Engineer: What surface does this nanobody cover on its target, the Brix domain of Xenopus laevis ribosome production factor 1?

Target: PKILITTSDRPRGRSVRFTEQLSSIIPNSDVYYRRGLALKKIIPQCVSRDYTDLLVINEDRKVPNGLVLCHLPDGPTAHFKISNVRLRKEMKRKGKEPTEHKPEVILNNFTTRLGHSIGRMFASLYPHDPHFVGRQVATFHNQRDYIFFRYHRYLFKSEKKVGIQELGPRFTLKLRSLQKGTFD

Starting nanobody: QLQLVESGGGLVQPGGSLRLSCAASGFTGNALLDAWVRQPHGKGLEYIAQILDFSSYTYYSDSVKGRFTISRDNAKNTLYLQMNSLKPEDTAMYYCAKSEMKGDRLHFYKGQGTQVTVSS

In silico complex, binder last:
Amino acid sequence: PKILITTSDRPRGRSVRFTEQLSSIIPNSDVYYRRGLALKKIIPQCVSRDYTDLLVINEDRKVPNGLVLCHLPDGPTAHFKISNVRLRKEMKRKGKEPTEHKPEVILNNFTTRLGHSIGRMFASLYPHDPHFVGRQVATFHNQRDYIFFRYHRYLFKSEKKVGIQELGPRFTLKLRSLQKGTFD
Amino acid sequence: QLQLVESGGGLVQPGGSLRLSCAASGFTGNALLDAWVRQPHGKGLEYIAQILDFSSYTYYSDSVKGRFTISRDNAKNTLYLQMNSLKPEDTAMYYCAKSEMKGDRLHFYKGQGTQVTVSS
Repeated sequence: PKILITTSDRPRGRSVRFTEQLSSIIPNSDVYYRRGLALKKIIPQCVSRDYTDLLVINEDRKVPNGLVLCHLPDGPTAHFKISNVRLRKEMKRKGKEPTEHKPEVILNNFTTRLGHSIGRMFASLYPHDPHFVGRQVATFHNQRDYIFFRYHRYLFKSEKKVGIQELGPRFTLKLRSLQKGTFD
Repeated sequence: QLQLVESGGGLVQPGGSLRLSCAASGFTGNALLDAWVRQPHGKGLEYIAQILDFSSYTYYSDSVKGRFTISRDNAKNTLYLQMNSLKPEDTAMYYCAKSEMKGDRLHFYKGQGTQVTVSS
């Protein structure tokens, strides 16, 4: 997949930092700041450049508050509320930064009909050939209406001990709507 | 109360086969990201095989690719490693690792190991 990540028209620093960090953990993603250009006008350009998905990070009161995931060229599109954003430097234990290795992906508890649909949309953001040696894992945990995203590195340190370190970013999504097309 | 018990190790001649099993108990969800690692005596851990529900992919280190096969039976809560064309350099203690999501937190658990010795 090839992902374009954009924002609201005039994103502030926290939203910019979140967007950049999100792009760093989604392989083959590019950040583009649309500067007032309407999303409906961006979509044909994305399709012509072989982008498979469009992510839009919206903000309110200078913080990220929404995420739109649009599968190209013809949908579906999911609208989420974002909450509980923590950037990498806001993690309590500073570990090593994420590497460029493609992460392994866990989609947990996407078992209902709607859950399968949403889970497939997240799965489509990631290539099917993760870099095993990177030991980095992206987790999407679904609990009814909420999806908890975490990003970790694991390491088998000794014959009997497994270390796990949260790298970040982290955030929570709440599904607001799912529609068959791109945008209304 | 979470428990992983490896079995199926033993002494085998070069070129032989073994099938390792890892019986899990106390886990409440599907196994999502499970692995086999090995440690030759006096050496560091080597990650050898991994199975993911995502994309239905299995992954192998170059040292075992083509010879070993990871699989699992979710109904029996058991992870397997089929080892064929065994070589003396495959001699090691073999451990299974299984993951579990408890709420929004990822956990890994590792067993006690089973010894595999490949020798003439």

Analyst: Mostly strands and adjoining loops, where the target's hydrophobic I106, F132, Y154, F156 and I164 lie alongside charged E104 and R150. Numbering is sequential along each chain, with no antibody scheme. All structures and binding effects here are computed predictions, not experimental findings.

Engineer: The first trial is A31P/M101F/R105E/F108I. Binder M101 touches target N108, T139 and H141, F108 touches Y154 and V162, and the others lack steady contacts. What happens?

Analyst: A predicted gain makes this the parent sequence, on which new mutations build. Binder I108 additionally reaches target I164, F101 keeps T139 and H141, and P31 grazes N108. E105 forms a salt bridge with target R170, despite nearby E166. Charge pairing and packing may both help, but neither is isolated.

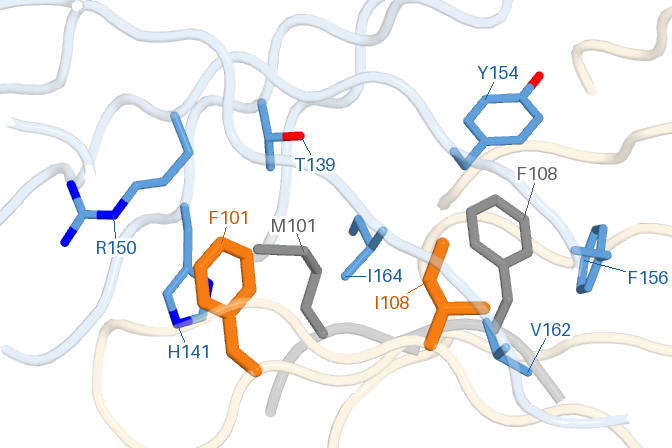
F108I and M101F near target H141, Y154 and I164, with old side chains gray, new ones orange and target residues blue. In every panel, a dashed line is a polar contact in that particular model; the text follows the consensus of the predictions, so the two can differ.

Engineer: And F54D/Y57R? Binder F54 now only brushes target T111, and Y57 brushes H128 and P130.

Analyst: The predicted gain is large, and both mutations carry forward. R57 makes a salt bridge with target E104 and a hydrogen bond to the V105 backbone, while D54 has no steady partner. Complementing that acid plausibly helps, as might removing an underused aromatic.

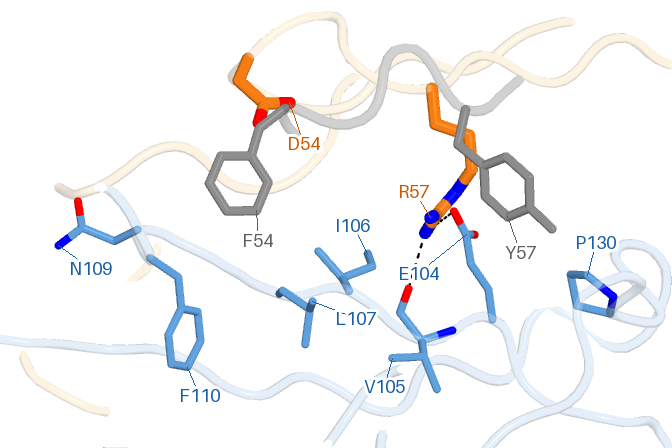
Y57R and F54D with target E104, V105 and P130.

Engineer: In K102L/D104G, binder K102 has no steady contact, while D104 meets target F148 and forms a salt bridge with R150.

Analyst: That gives a predicted loss. L102 finds no partner, and G104 keeps only a backbone hydrogen bond to target R150. The missing side chain may contribute.

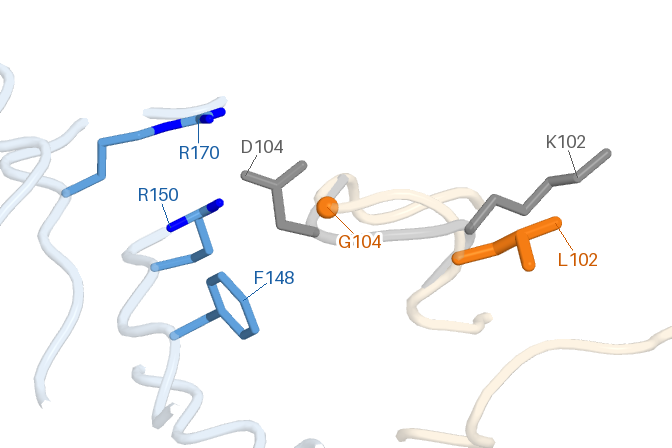
D104G and K102L with target F148, R150 and R170.

Engineer: What about Y59I/E105W? Binder Y59 rests against target F132, and E105 pairs with R170.

Analyst: A large predicted loss, with no reliable placement of the nanobody. Exchanging a salt bridge for bulk is a possible cause, but there are no contacts to judge by.

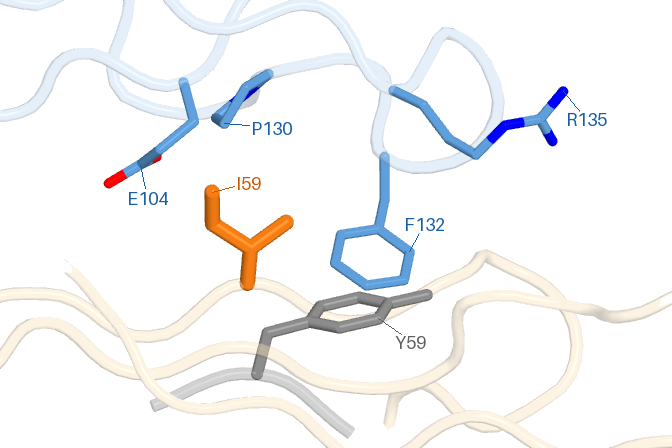
Y59I with target E104, F132 and R135.

Engineer: Next is G103D/D104G/L106I. Binder G103's backbone bonds to target Q143, D104 pairs with R150, and L106 touches H152 and I164.

Analyst: Predicted binding holds level, so the parent sequence stays. D103 has no steady contact and the salt bridge disappears, but I106 adds target T139 and R150. That packing may compensate.

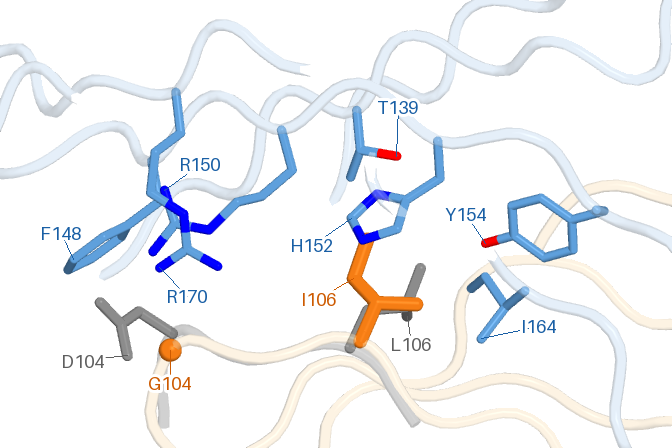
L106I and D104G with target T139, R150 and H152.

Engineer: How does D53S/D104G fare? Binder D53 grazes target N108, and D104 holds F148 and R150.

Analyst: It brings a predicted loss. S53 only skims target I106 and N108, apparently too little to offset glycine's missing packing and charge.

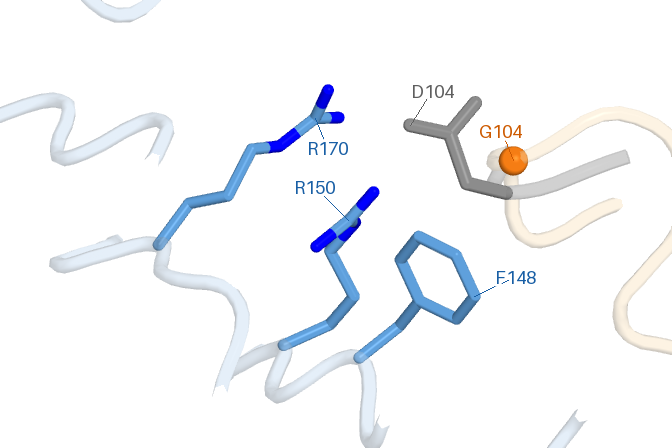
D104G with target F148 and R150.

Engineer: Consider Y59W/F101T/D104V/I108L. On the target, these positions respectively touch F132; T139, H141 and R150; F148 and R150; and Y154, F156, G163 and I164.

Analyst: The predicted loss is large, and the pose shifts. Binder T101 moves to target I106 and N108, V104 cannot form a salt bridge, and W59 and L108 retain hydrophobic contacts. Disturbed packing around target H141 may matter, though four mutations share the result.

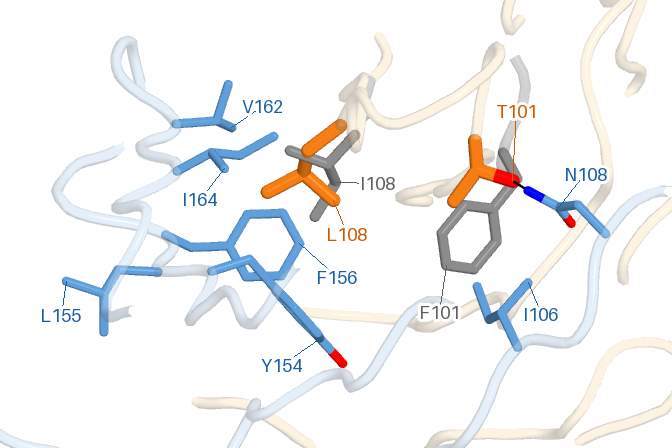
I108L and F101T near target I106, N108 and Y154, with the old binder laid onto the new pose.

Engineer: What of D53A/L106F? Binder D53 lightly touches target N108, and L106 sits against H152 and I164.

Analyst: This is a large predicted loss. A53 has no steady contact and F106 keeps the same partners, so their contacts explain little. The ring may be too bulky.

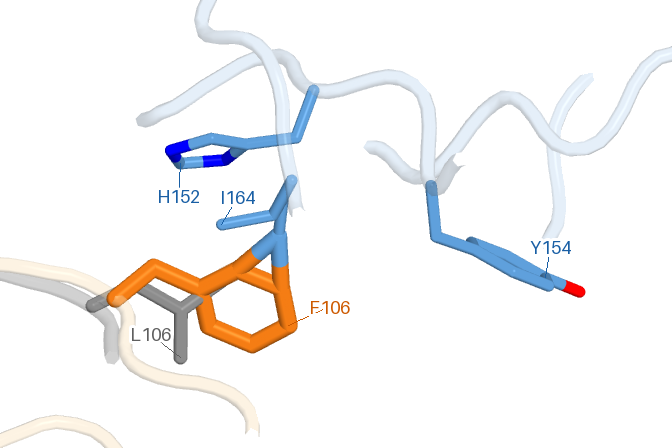
L106F with target H152, Y154 and I164.

Engineer: Then N30D/K102V/D104G/I108M? Binder N30 touches target H141, K102 is unengaged, D104 pairs with R150, and I108 covers the Y154 patch.

Analyst: Only a slight predicted loss. D30 hydrogen-bonds to target N109 and Q143, V102 stays unengaged, and M108 trades F156 for V162. The new bonds may partly offset the missing salt bridge.

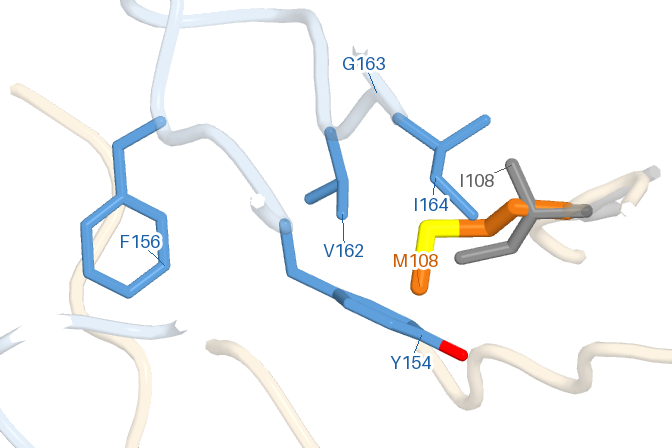
I108M with target Y154, F156 and V162.

Engineer: F101D/E105Y changes the binder's ring against target T139, H141 and R150, and its acid facing R170.

Analyst: A large predicted loss follows, without a dependable pose. Both trials placing an aromatic at binder position 105 end this way, although replacing F101's packing surface with a charge could also be responsible.

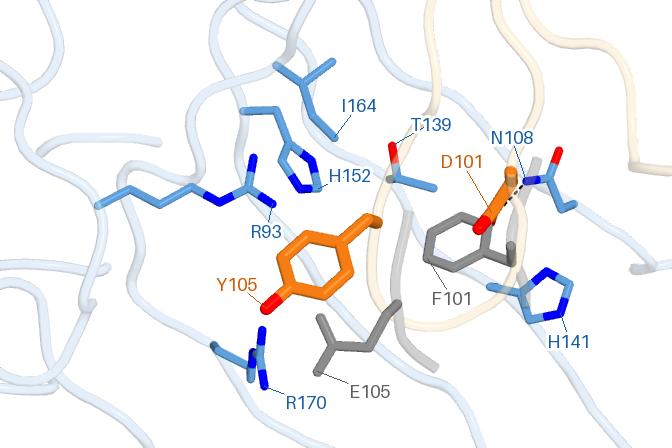
F101D and E105Y with target T139, H141 and R170.

Engineer: And N30Q/Q50N/Y59W/I108Q? Binder N30 touches target H141, Q50 bonds to E104, Q50 and Y59 meet F132, and I108 lies against Y154 and F156.

Analyst: The nanobody has no convincing placement, and the predicted loss is large. Polar glutamine probably suits the hydrophobic patch poorly, and shorter N50 might not reach target E104.

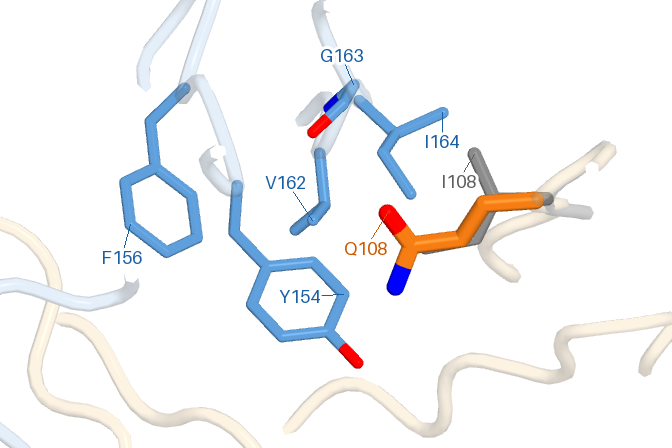
I108Q with target Y154, F156 and I164.

Engineer: What happens with Q50H/Y59V/G103N? Binder Q50 bonds to target E104 and shares F132 with Y59, while G103's backbone bonds to Q143.

Analyst: There is a predicted gain, and all three join the parent sequence. H50 keeps glutamine's contacts and adds packing against target E104, which V59 grazes. N103 has no steady partner. Binder L33 now reaches target F132, and R57 engages H128 and P130, suggesting a better local fit.

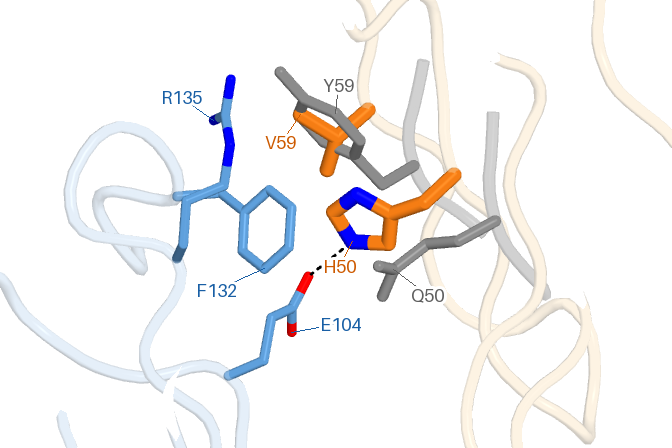
Q50H and Y59V with target E104, F132 and R135.

Engineer: Take H50Q/D104E/L106V. Binder H50 meets target E104 and F132, D104 pairs with R150, and L106 touches R150, H152 and I164.

Analyst: Predicted binding is essentially unchanged, and the parent sequence stands. Q50 adds a hydrogen bond to target R135, and V106 keeps leucine's partners. Binder E104 swaps the salt bridge for packing against target F148 and a backbone bond to R150, so that bridge seems replaceable.

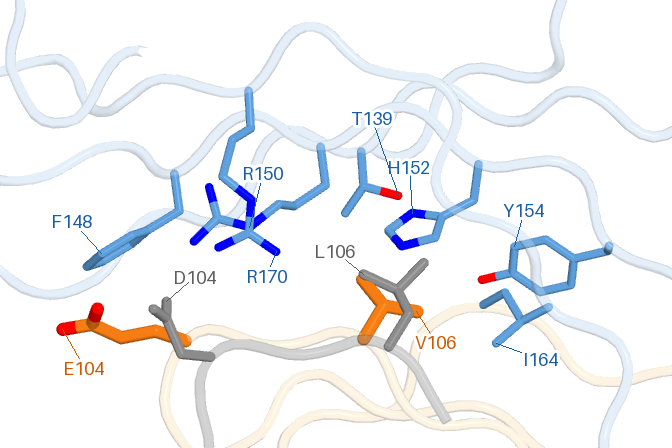
L106V and D104E with target F148, R150 and H152.

Engineer: How about L33F/F101L? Binder L33 contacts target I106, F132 and Y154, while F101 contacts H141.

Analyst: They produce a large predicted loss and a shifted pose. F33 loses target F132, while L101 keeps H141. A ring at 33 may crowd the interface, or leucine may replace F101 poorly.

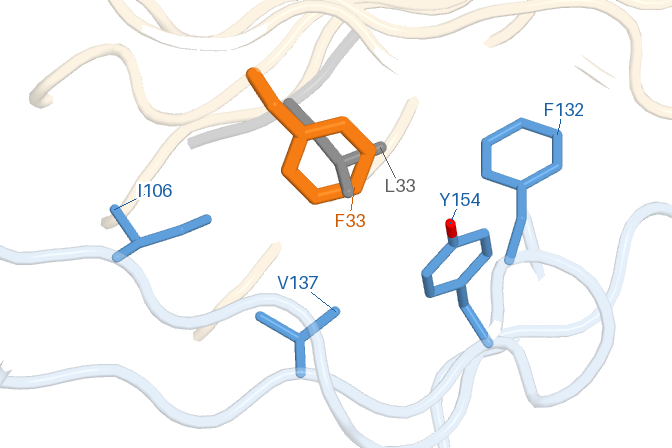
L33F with target I106, F132 and Y154.

Engineer: In H50W/D53Y, binder H50 starts against target E104 and F132, and D53 skims I106 and N108.

Analyst: The result is a large predicted loss with no trustworthy pose. Two bigger rings may not fit, though no contacts confirm this.

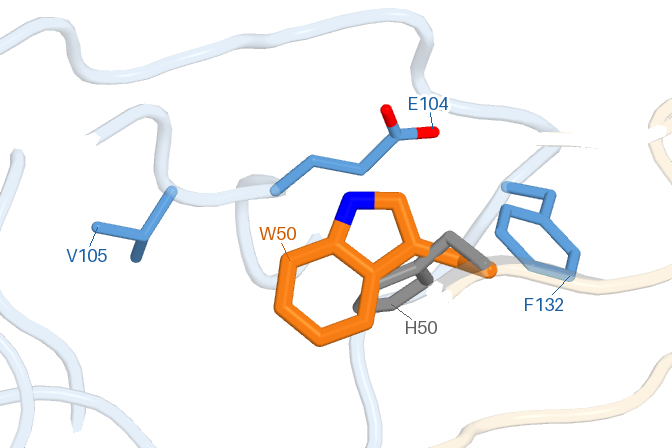
H50W near target E104, V105 and F132, with the old binder laid onto the new pose.

Engineer: And L52I/D104E/L106P? Binder L52 touches target I106, D104 pairs with R150, and L106 meets R150, H152 and I164.

Analyst: Neither gain nor loss is predicted, so none is kept. I52 adds target E104, binder E104 again exchanges its salt bridge for other contacts, and P106 retains target H152 and I164. Compact nonpolar residues seem tolerated there.

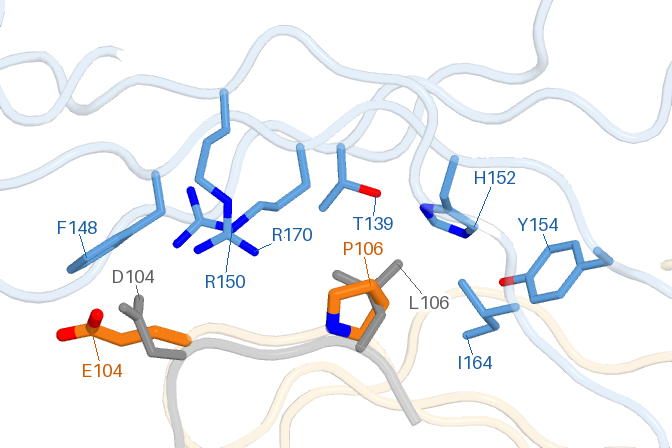
L106P and D104E with target R150, H152 and I164.

Engineer: What does N30E/H50Q do? Binder N30 brushes target N108, N109 and Q143, and H50 lies against E104 and F132.

Analyst: It yields a predicted loss, even though E30 hydrogen-bonds to target N109, H141 and Q143, and Q50 still bonds to E104. Binder L33 and Y47 lose target F132, and D104 loses its salt bridge, which together may outweigh the additions.

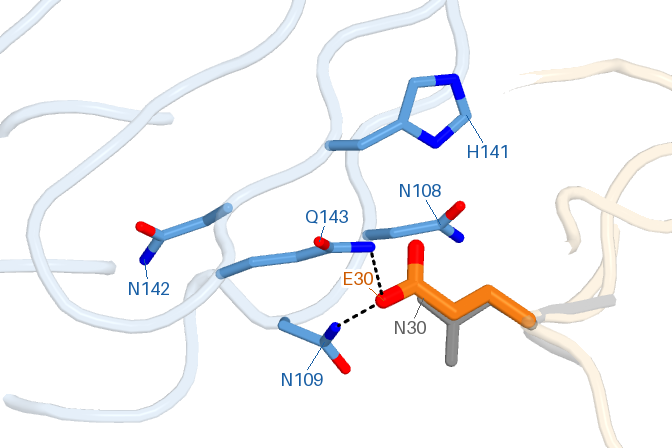
N30E with target N109, H141 and Q143.

Engineer: Which design comes out best?

Analyst: The one carrying A31P/Q50H/F54D/Y57R/Y59V/M101F/G103N/R105E/F108I, a large predicted gain over the start, with a confidently modelled interface.

Final nanobody: QLQLVESGGGLVQPGGSLRLSCAASGFTGNPLLDAWVRQPHGKGLEYIAHILDDSSRTVYSDSVKGRFTISRDNAKNTLYLQMNSLKPEDTAMYYCAKSEFKNDELHIYKGQGTQVTVSS

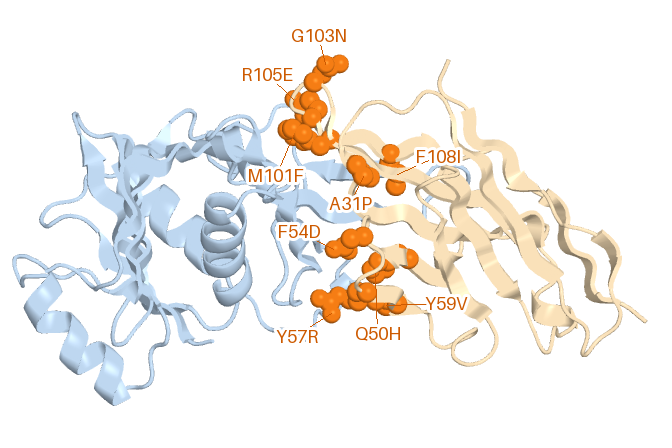
The final complex, with the target pale blue, the binder pale orange and side chains differing from the start as orange spheres.

Engineer: So what does this target want from a binder?

Analyst: The predictions favor a hydrophobic center: binder L33 against target I106, F132 and Y154, V37 and Y47 against F156, and I108 across Y154, F156 and I164. They also favor phenylalanine at binder 101 against target H141, and a nonaromatic hydrophobe at 106. Around these come polar partners, with binder H50 and R57 facing target E104, and E105 facing R170. Either acid suits binder 104, beside target R150.

They disfavor larger rings at binder 33, 50, 105 and 106, polar replacements at 101 and 108, and usually glycine at 104. Every trial combines mutations, so these individual preferences remain inferences.